Designing a minibinder against replication factor A protein 3

A phenylalanine, second from the end of the chain, offers a binder an aromatic ring to fold around. It belongs to our target, replication factor A protein 3 from Agaricomycetes, and shares the site with a helix rich in greasy side chains and some charged residues on nearby loops and strands.

Target sequence: MSDNLSTRVNSHRLPNFIGRVVRLVGKTLKIEGKIATLEASDQGQVKVVLPEGQSLKGTFNEILGRVIDDTTIELMVGIDLGSNLDMQLVDDMVELTFKRRFKNMFS

Starting binder, 77 residues: MKKEPFKMTEEQREIAEELISRLRELRERVIENESLSPEIKKMYIKRLKQIFFAVFSEEQVESNEELREAFEELFSV

Modelled complex:
Amino acid sequence: MSDNLSTRVNSHRLPNFIGRVVRLVGKTLKIEGKIATLEASDQGQVKVVLPEGQSLKGTFNEILGRVIDDTTIELMVGIDLGSNLDMQLVDDMVELTFKRRFKNMFS
Amino acid sequence: MKKEPFKMTEEQREIAEELISRLRELRERVIENESLSPEIKKMYIKRLKQIFFAVFSEEQVESNEELREAFEELFSV
Repeated sequence: MSDNLSTRVNSHRLPNFIGRVVRLVGKTLKIEGKIATLEASDQGQVKVVLPEGQSLKGTFNEILGRVIDDTTIELMVGIDLGSNLDMQLVDDMVELTFKRRFKNMFS
Repeated sequence: MKKEPFKMTEEQREIAEELISRLRELRERVIENESLSPEIKKMYIKRLKQIFFAVFSEEQVESNEELREAFEELFSV
């Protein structure tokens, strides 16, 4: 199974991906109806629209979904990452993939 | 047809070494984090490998000794 089909992002980068499928790691803060509020690795809040009958099971979850506005992702797949993550590590990994210094340097 | 070995300019080598150093630091943080389960540690190591291959192709790694050695240091199981 390949995780390379969609870009990994944090909250402040969501506006750049409207309409695209992304992967985002977040801590679930609350679920109200069909909207989960998550705190992303850069501490920003992200709303996740849950399909009918679905919920996020973990404290920390990886969200695969389509970005529908600056702060909202429509869930396609949620992955339970358990109760304890190093979110600074997550954010450092996300930001490393966006460094222009490393992009296309061998094309 | 025989493929040419991948060669890096001095500037490209410096950039590659910087990336590899950052991946090594992140790998150490994953391994040293006692609060992460072994399964989660394996997942993050896999994601570091994916970052590596977003920059280098498998062919480049196979044909360049410096990249091959770095890859084995970072991701050999």

Every structure here, and every gain, loss or tie, is computed rather than measured. Each variant is made from the best design so far, the template, and compared with it. Changes are always in the binder, and target residues are marked as such.

Q: Do L26->V and L36->F compromise predicted binding relative to the template?

A: Yes, severely. V26, in the first helix, keeps target L89 and adds M93, while F36, in the following loop, keeps target L85 and adds L89. These contacts do not explain the loss.

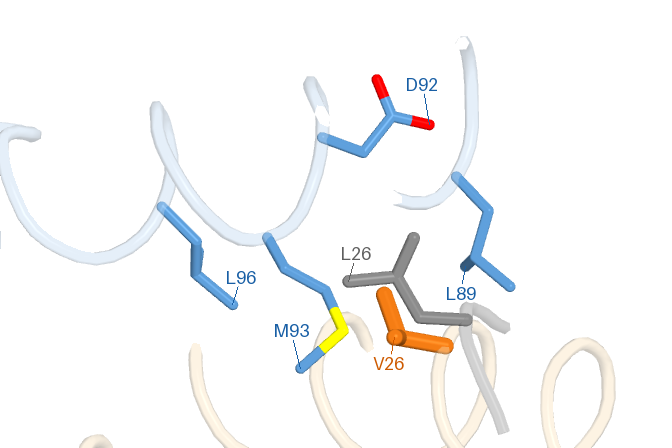
L26->V near target L89 and M93, with the old side chain gray, the new one orange and target residues blue. Each close-up shows one of several predicted models, with close polar atoms joined by dashes; the discussion ignores those that don't recur across predictions.

Q: How do R47->Y and I51->V change predicted affinity?

A: They probably lower it. In the second helix, Y47 gives up a salt bridge to target E62 but hydrogen-bonds to target T97 and the M93 backbone. The shorter V51 keeps target L96 and loses M93 and T97, so thinner hydrophobic packing may be the cost.

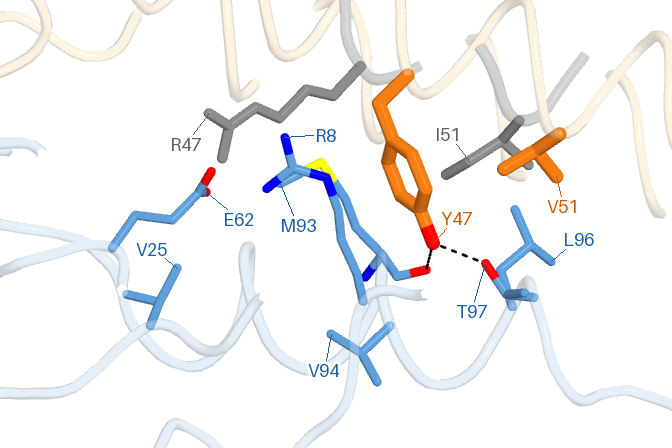
R47->Y and I51->V near target R8, E62, M93, L96 and T97.

Q: Are Q12->E, L36->F and Q60->D positive, negative or null for predicted affinity?

A: Strongly negative, most likely. F36 again reaches target L89, but E12 loses a hydrogen bond to the target M105 backbone, and both acids fall away from target F106. Unlike glutamine, a carboxylate cannot donate a hydrogen bond, and it may suit this greasy tail poorly.

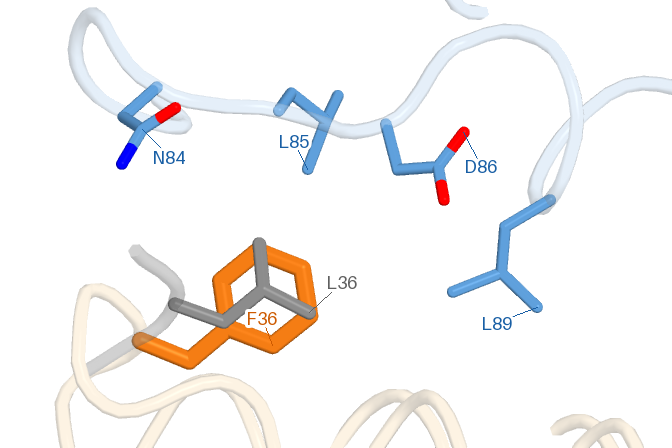
L36->F near target L85 and L89.

Q: Do R29->F, S35->Q and I40->L compromise predicted binding?

A: Yes, greatly. F29 still lies against target L89 but forfeits the salt bridge to target D92. Q35 loses a hydrogen bond to target N84, and L40 shifts from target L81 to L85. The lost charge pair is one plausible cause.

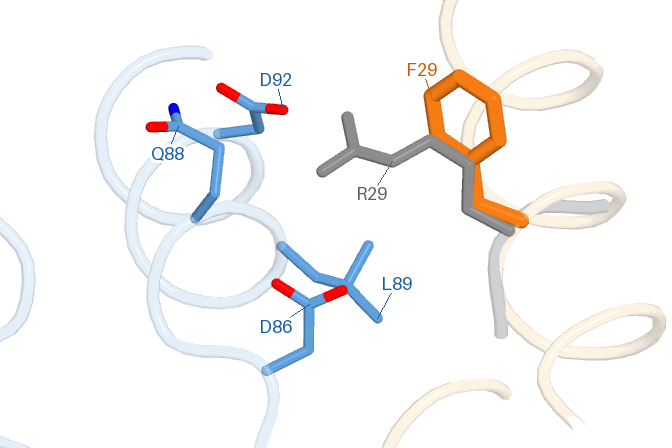
R29->F near target L89 and D92.

Q: How do L19->M, R29->W and S35->W change predicted affinity?

A: They probably lower it sharply. The variant cannot be placed reliably, so its contacts are unknown. L19 had rested against target L96 and F102, and tryptophan can neither replace R29's charge nor fit the small space serine needs at 35.

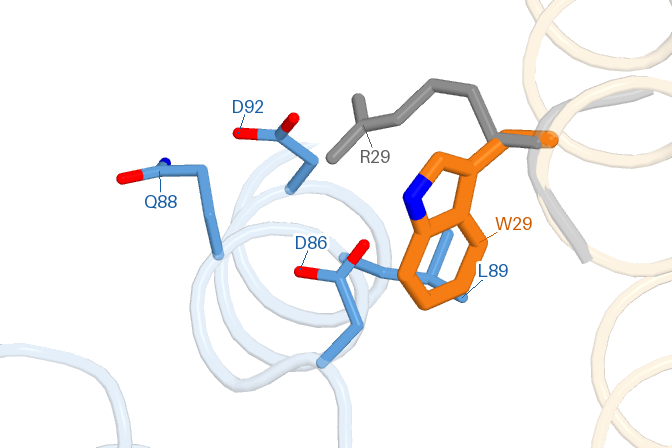
R29->W laid onto the template's pose, near target L89 and D92.

Q: Are K3->Y and I15->V positive, negative or null for predicted affinity?

A: Positive, most likely, and both enter the template. Position 3 has no lasting target contact either way. V15 keeps target R101, F102 and M105 and adds F106, while binder E11 and Q12 settle against target M105. The smaller side chain may let the first helix sit closer, though it is not tested alone.

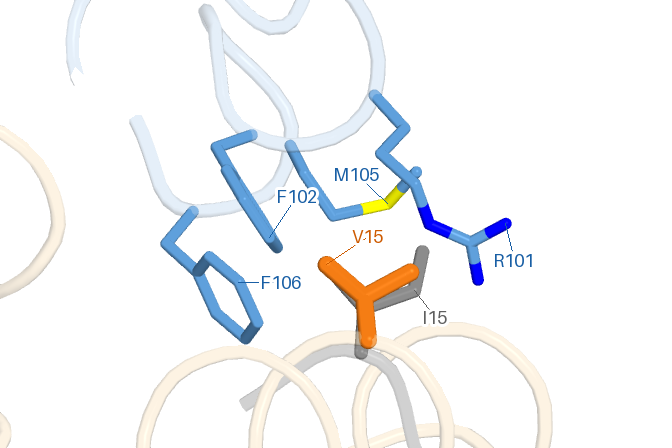
I15->V near target R101, F102, M105 and F106.

Q: Do V15->N, L48->A and I51->K compromise predicted binding?

A: Yes, severely, and no dependable binding arrangement emerges. V15 had faced the target's tail, and L48 and I51 had covered target M93. An amide, a mere methyl and a charge are presumably poor substitutes on these hydrophobic surfaces.

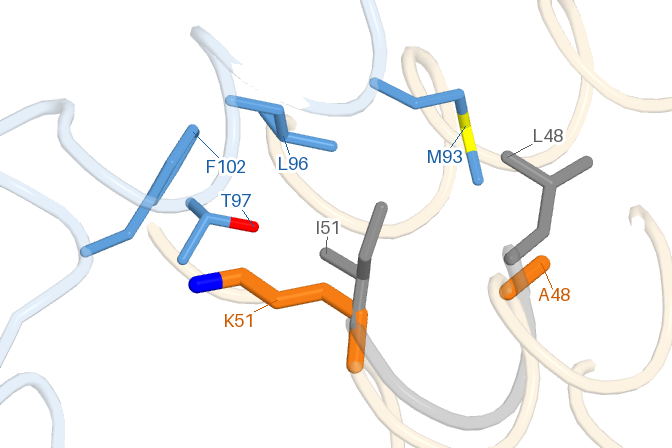
I51->K and L48->A near target M93, L96 and T97.

Q: How do Q12->I, L19->V and Y44->V change predicted affinity?

A: They probably lower it greatly, and the placement is again uncertain. Isoleucine cannot make Q12's hydrogen bond. Valine has less reach than L19 toward target L96 and F102, or Y44 toward target L89, V90 and M93. The blame cannot be divided.

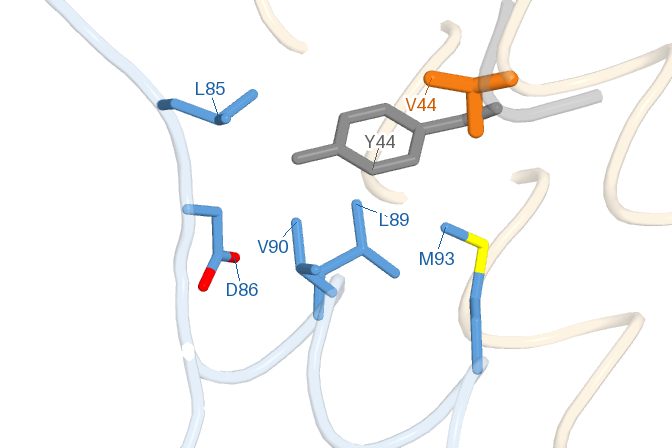
Y44->V near target L89, V90 and M93.

Q: Are F6->Y, R47->E and Q60->Y positive, negative or null for predicted affinity?

A: Strongly negative, most likely. E47 replaces a like-charge approach to target R8 with salt bridges to target R8 and R23, which looks attractive. However, Y6 loses target F106, and Y60 keeps that ring but loses the hydrogen bond to its backbone. Disturbing the cluster around target F106 may outweigh the new charge pairs.

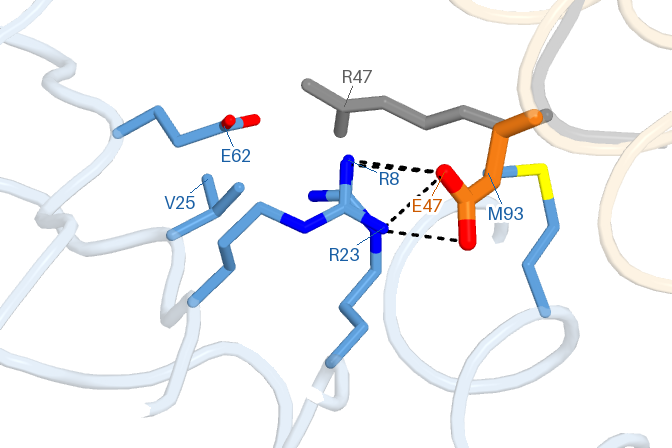
R47->E near target R8, R23 and E62.

Q: Do V15->F and V30->Y compromise predicted binding?

A: Yes, heavily, leaving no trustworthy model of the complex. V15 had nestled against the target's tail and V30 against target L89. Large rings in place of valines may push the first helix away.

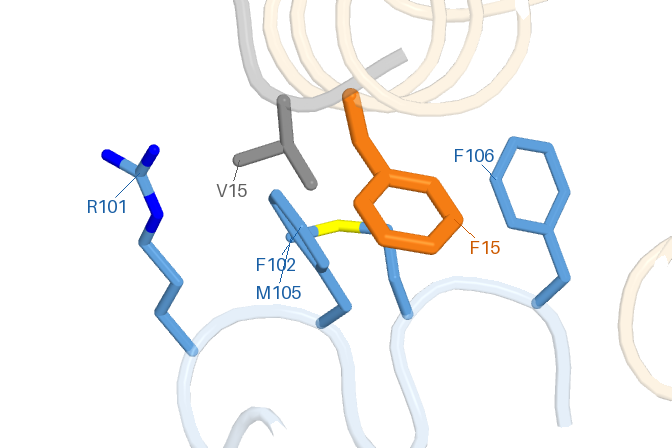
V15->F near target R101, F102, M105 and F106.

Q: How do S35->K, R47->I and Q50->E change predicted affinity?

A: They probably raise it, and all three are kept. I47 gives up the salt bridge to target E62, but removes a positive charge beside target R8 and reaches target M93. E50 forms salt bridges with target R8 and R23, where glutamine made little contact. K35 loses the hydrogen bonds to target N84, so better charge matching seems the likelier source of the gain.

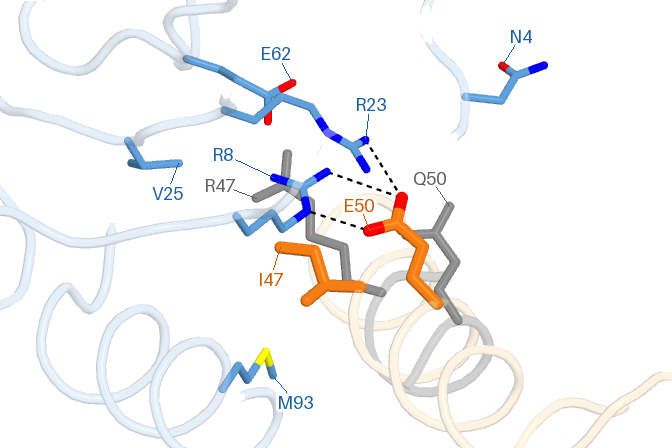
R47->I and Q50->E near target R8, R23, E62 and M93.

Q: Are R22->L and Y44->L positive, negative or null for predicted affinity?

A: Null, most likely, so the template stands. L22 removes a positive charge near target K99 and adds target F102 to its contact with L96. L44 keeps target M93 but loses L89, V90 and a hydrogen bond to the D86 backbone. The effects may cancel, or both may be small.

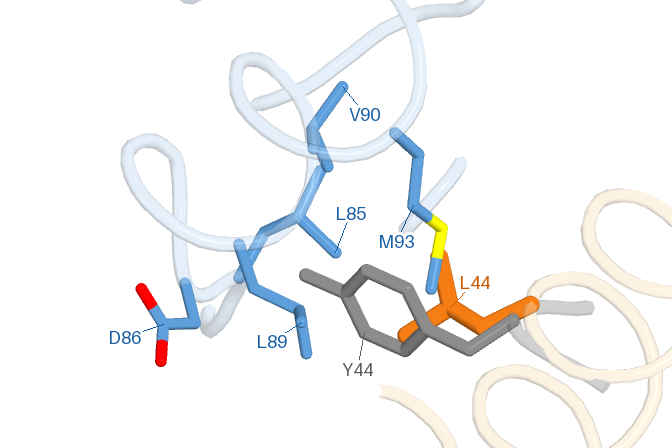
Y44->L near target D86, L89, V90 and M93.

Q: Do L36->F, M43->F and A54->G compromise predicted binding?

A: No, they improve it, and all three join the template. F43 spreads across target V25, L81 and L85, where methionine met only L81. F36 lies against target D86 and L89, which leucine grazed or missed, and position 54 stays clear of the target. Broader aromatic coverage plausibly helps, although L36->F also appears in two much poorer variants and earns no separate credit.

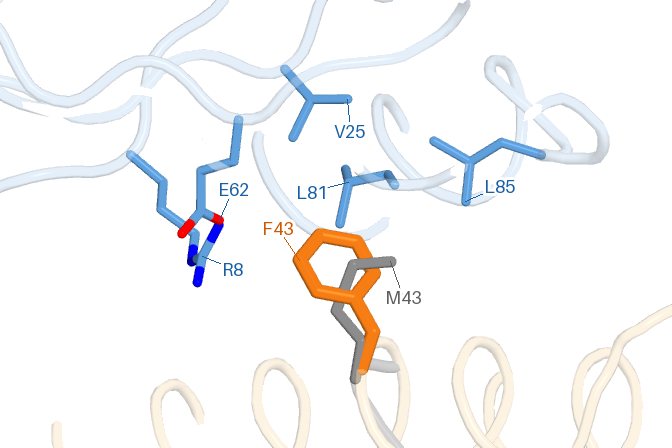
M43->F near target V25, L81 and L85.

Q: How do E14->Q, F36->T and E50->Y change predicted affinity?

A: They probably leave it about unchanged, and none is kept. Position 14 only brushes target R101 either way, and T36 loses the ring's contacts. Y50 trades its salt bridges for packing against target R8 and T97 and a hydrogen bond to the R8 backbone. Neither F36 nor an acid at 50 appears essential.

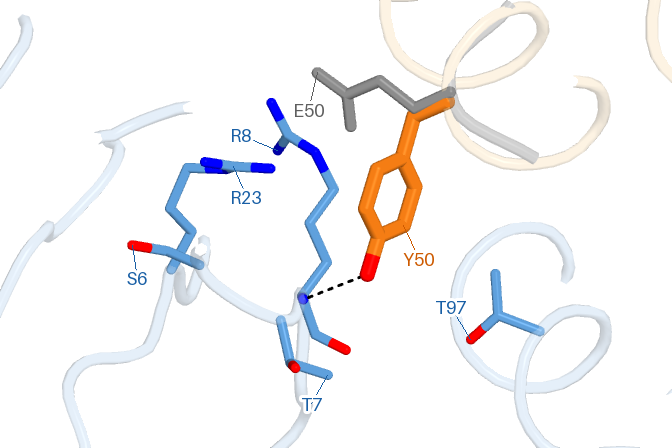
E50->Y near target R8, R23 and T97.

Q: Are E11->L and Y44->L positive, negative or null for predicted affinity?

A: Null, most likely, and the template is retained. L11 meets target M105 as glutamate did. L44 holds target L85 and M93 but sheds L89, V90 and the hydrogen bond. This second tie suggests that leucine is adequate at 44.

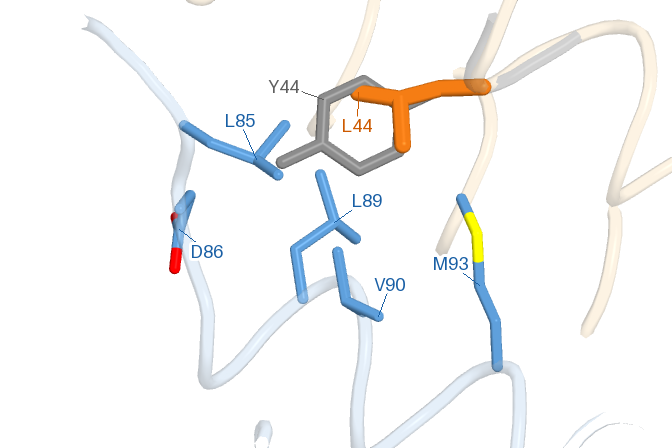
Y44->L near target L85, L89, V90 and M93.

Q: Do R29->K and F36->Y compromise predicted binding?

A: Yes, so neither is kept. K29 preserves both the target L89 contact and the D92 salt bridge, while Y36 only skims target D86 and L89. Since threonine loses those contacts in a variant that ties, the contacts alone do not explain this decline.

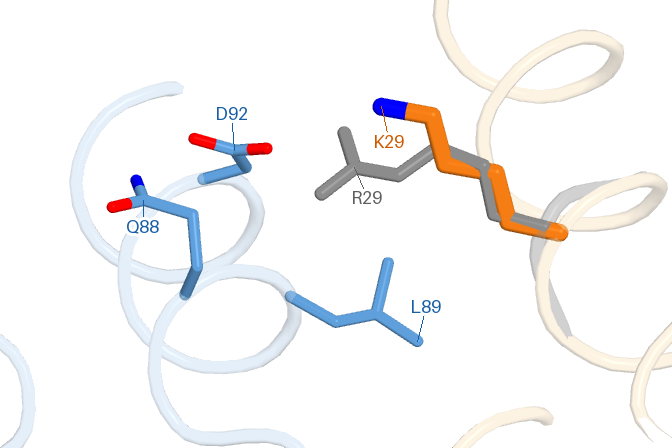
R29->K near target L89 and D92.

The best design carries K3->Y, I15->V, S35->K, L36->F, M43->F, R47->I, Q50->E and A54->G. It is predicted to bind far better than the start, with a confidently modelled interface.

Final binder: MKYEPFKMTEEQREVAEELISRLRELRERVIENEKFSPEIKKFYIKILKEIFFGVFSEEQVESNEELREAFEELFSV

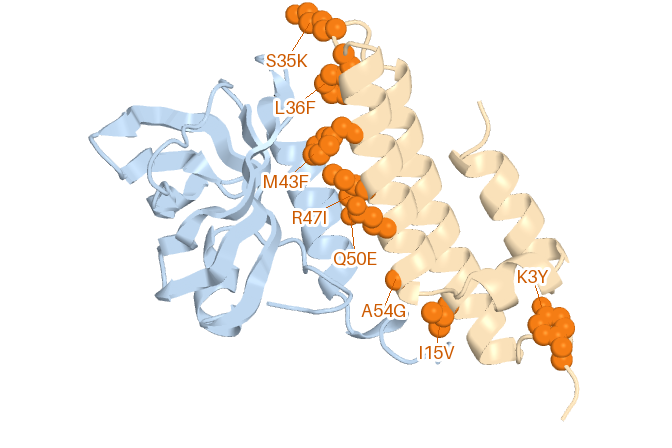
The whole final complex, with the target pale blue, the binder pale orange and side chains that differ from the start as orange spheres.

What does this target want? The predictions favor enclosing its F102, M105 and F106 with binder F6, a compact V15 and L19, with Q12 and Q60 hydrogen-bonding to the backbone. Along the target's helix, they favor full-sized hydrophobes at binder 48 and 51, tyrosine or leucine at 44, and R29 paired with target D92. Phenylalanine at binder 43 suits target V25, L81 and L85. Near target R8 and R23, the favored pairing is isoleucine at binder 47 with glutamate or tyrosine at 50.

The predictions disfavor variants with acids at binder 12 and 60, bulk or polarity at 15, aromatics at 29, or smaller or charged residues at 48 and 51. Because every variant combines changes, these preferences remain inferences about each position.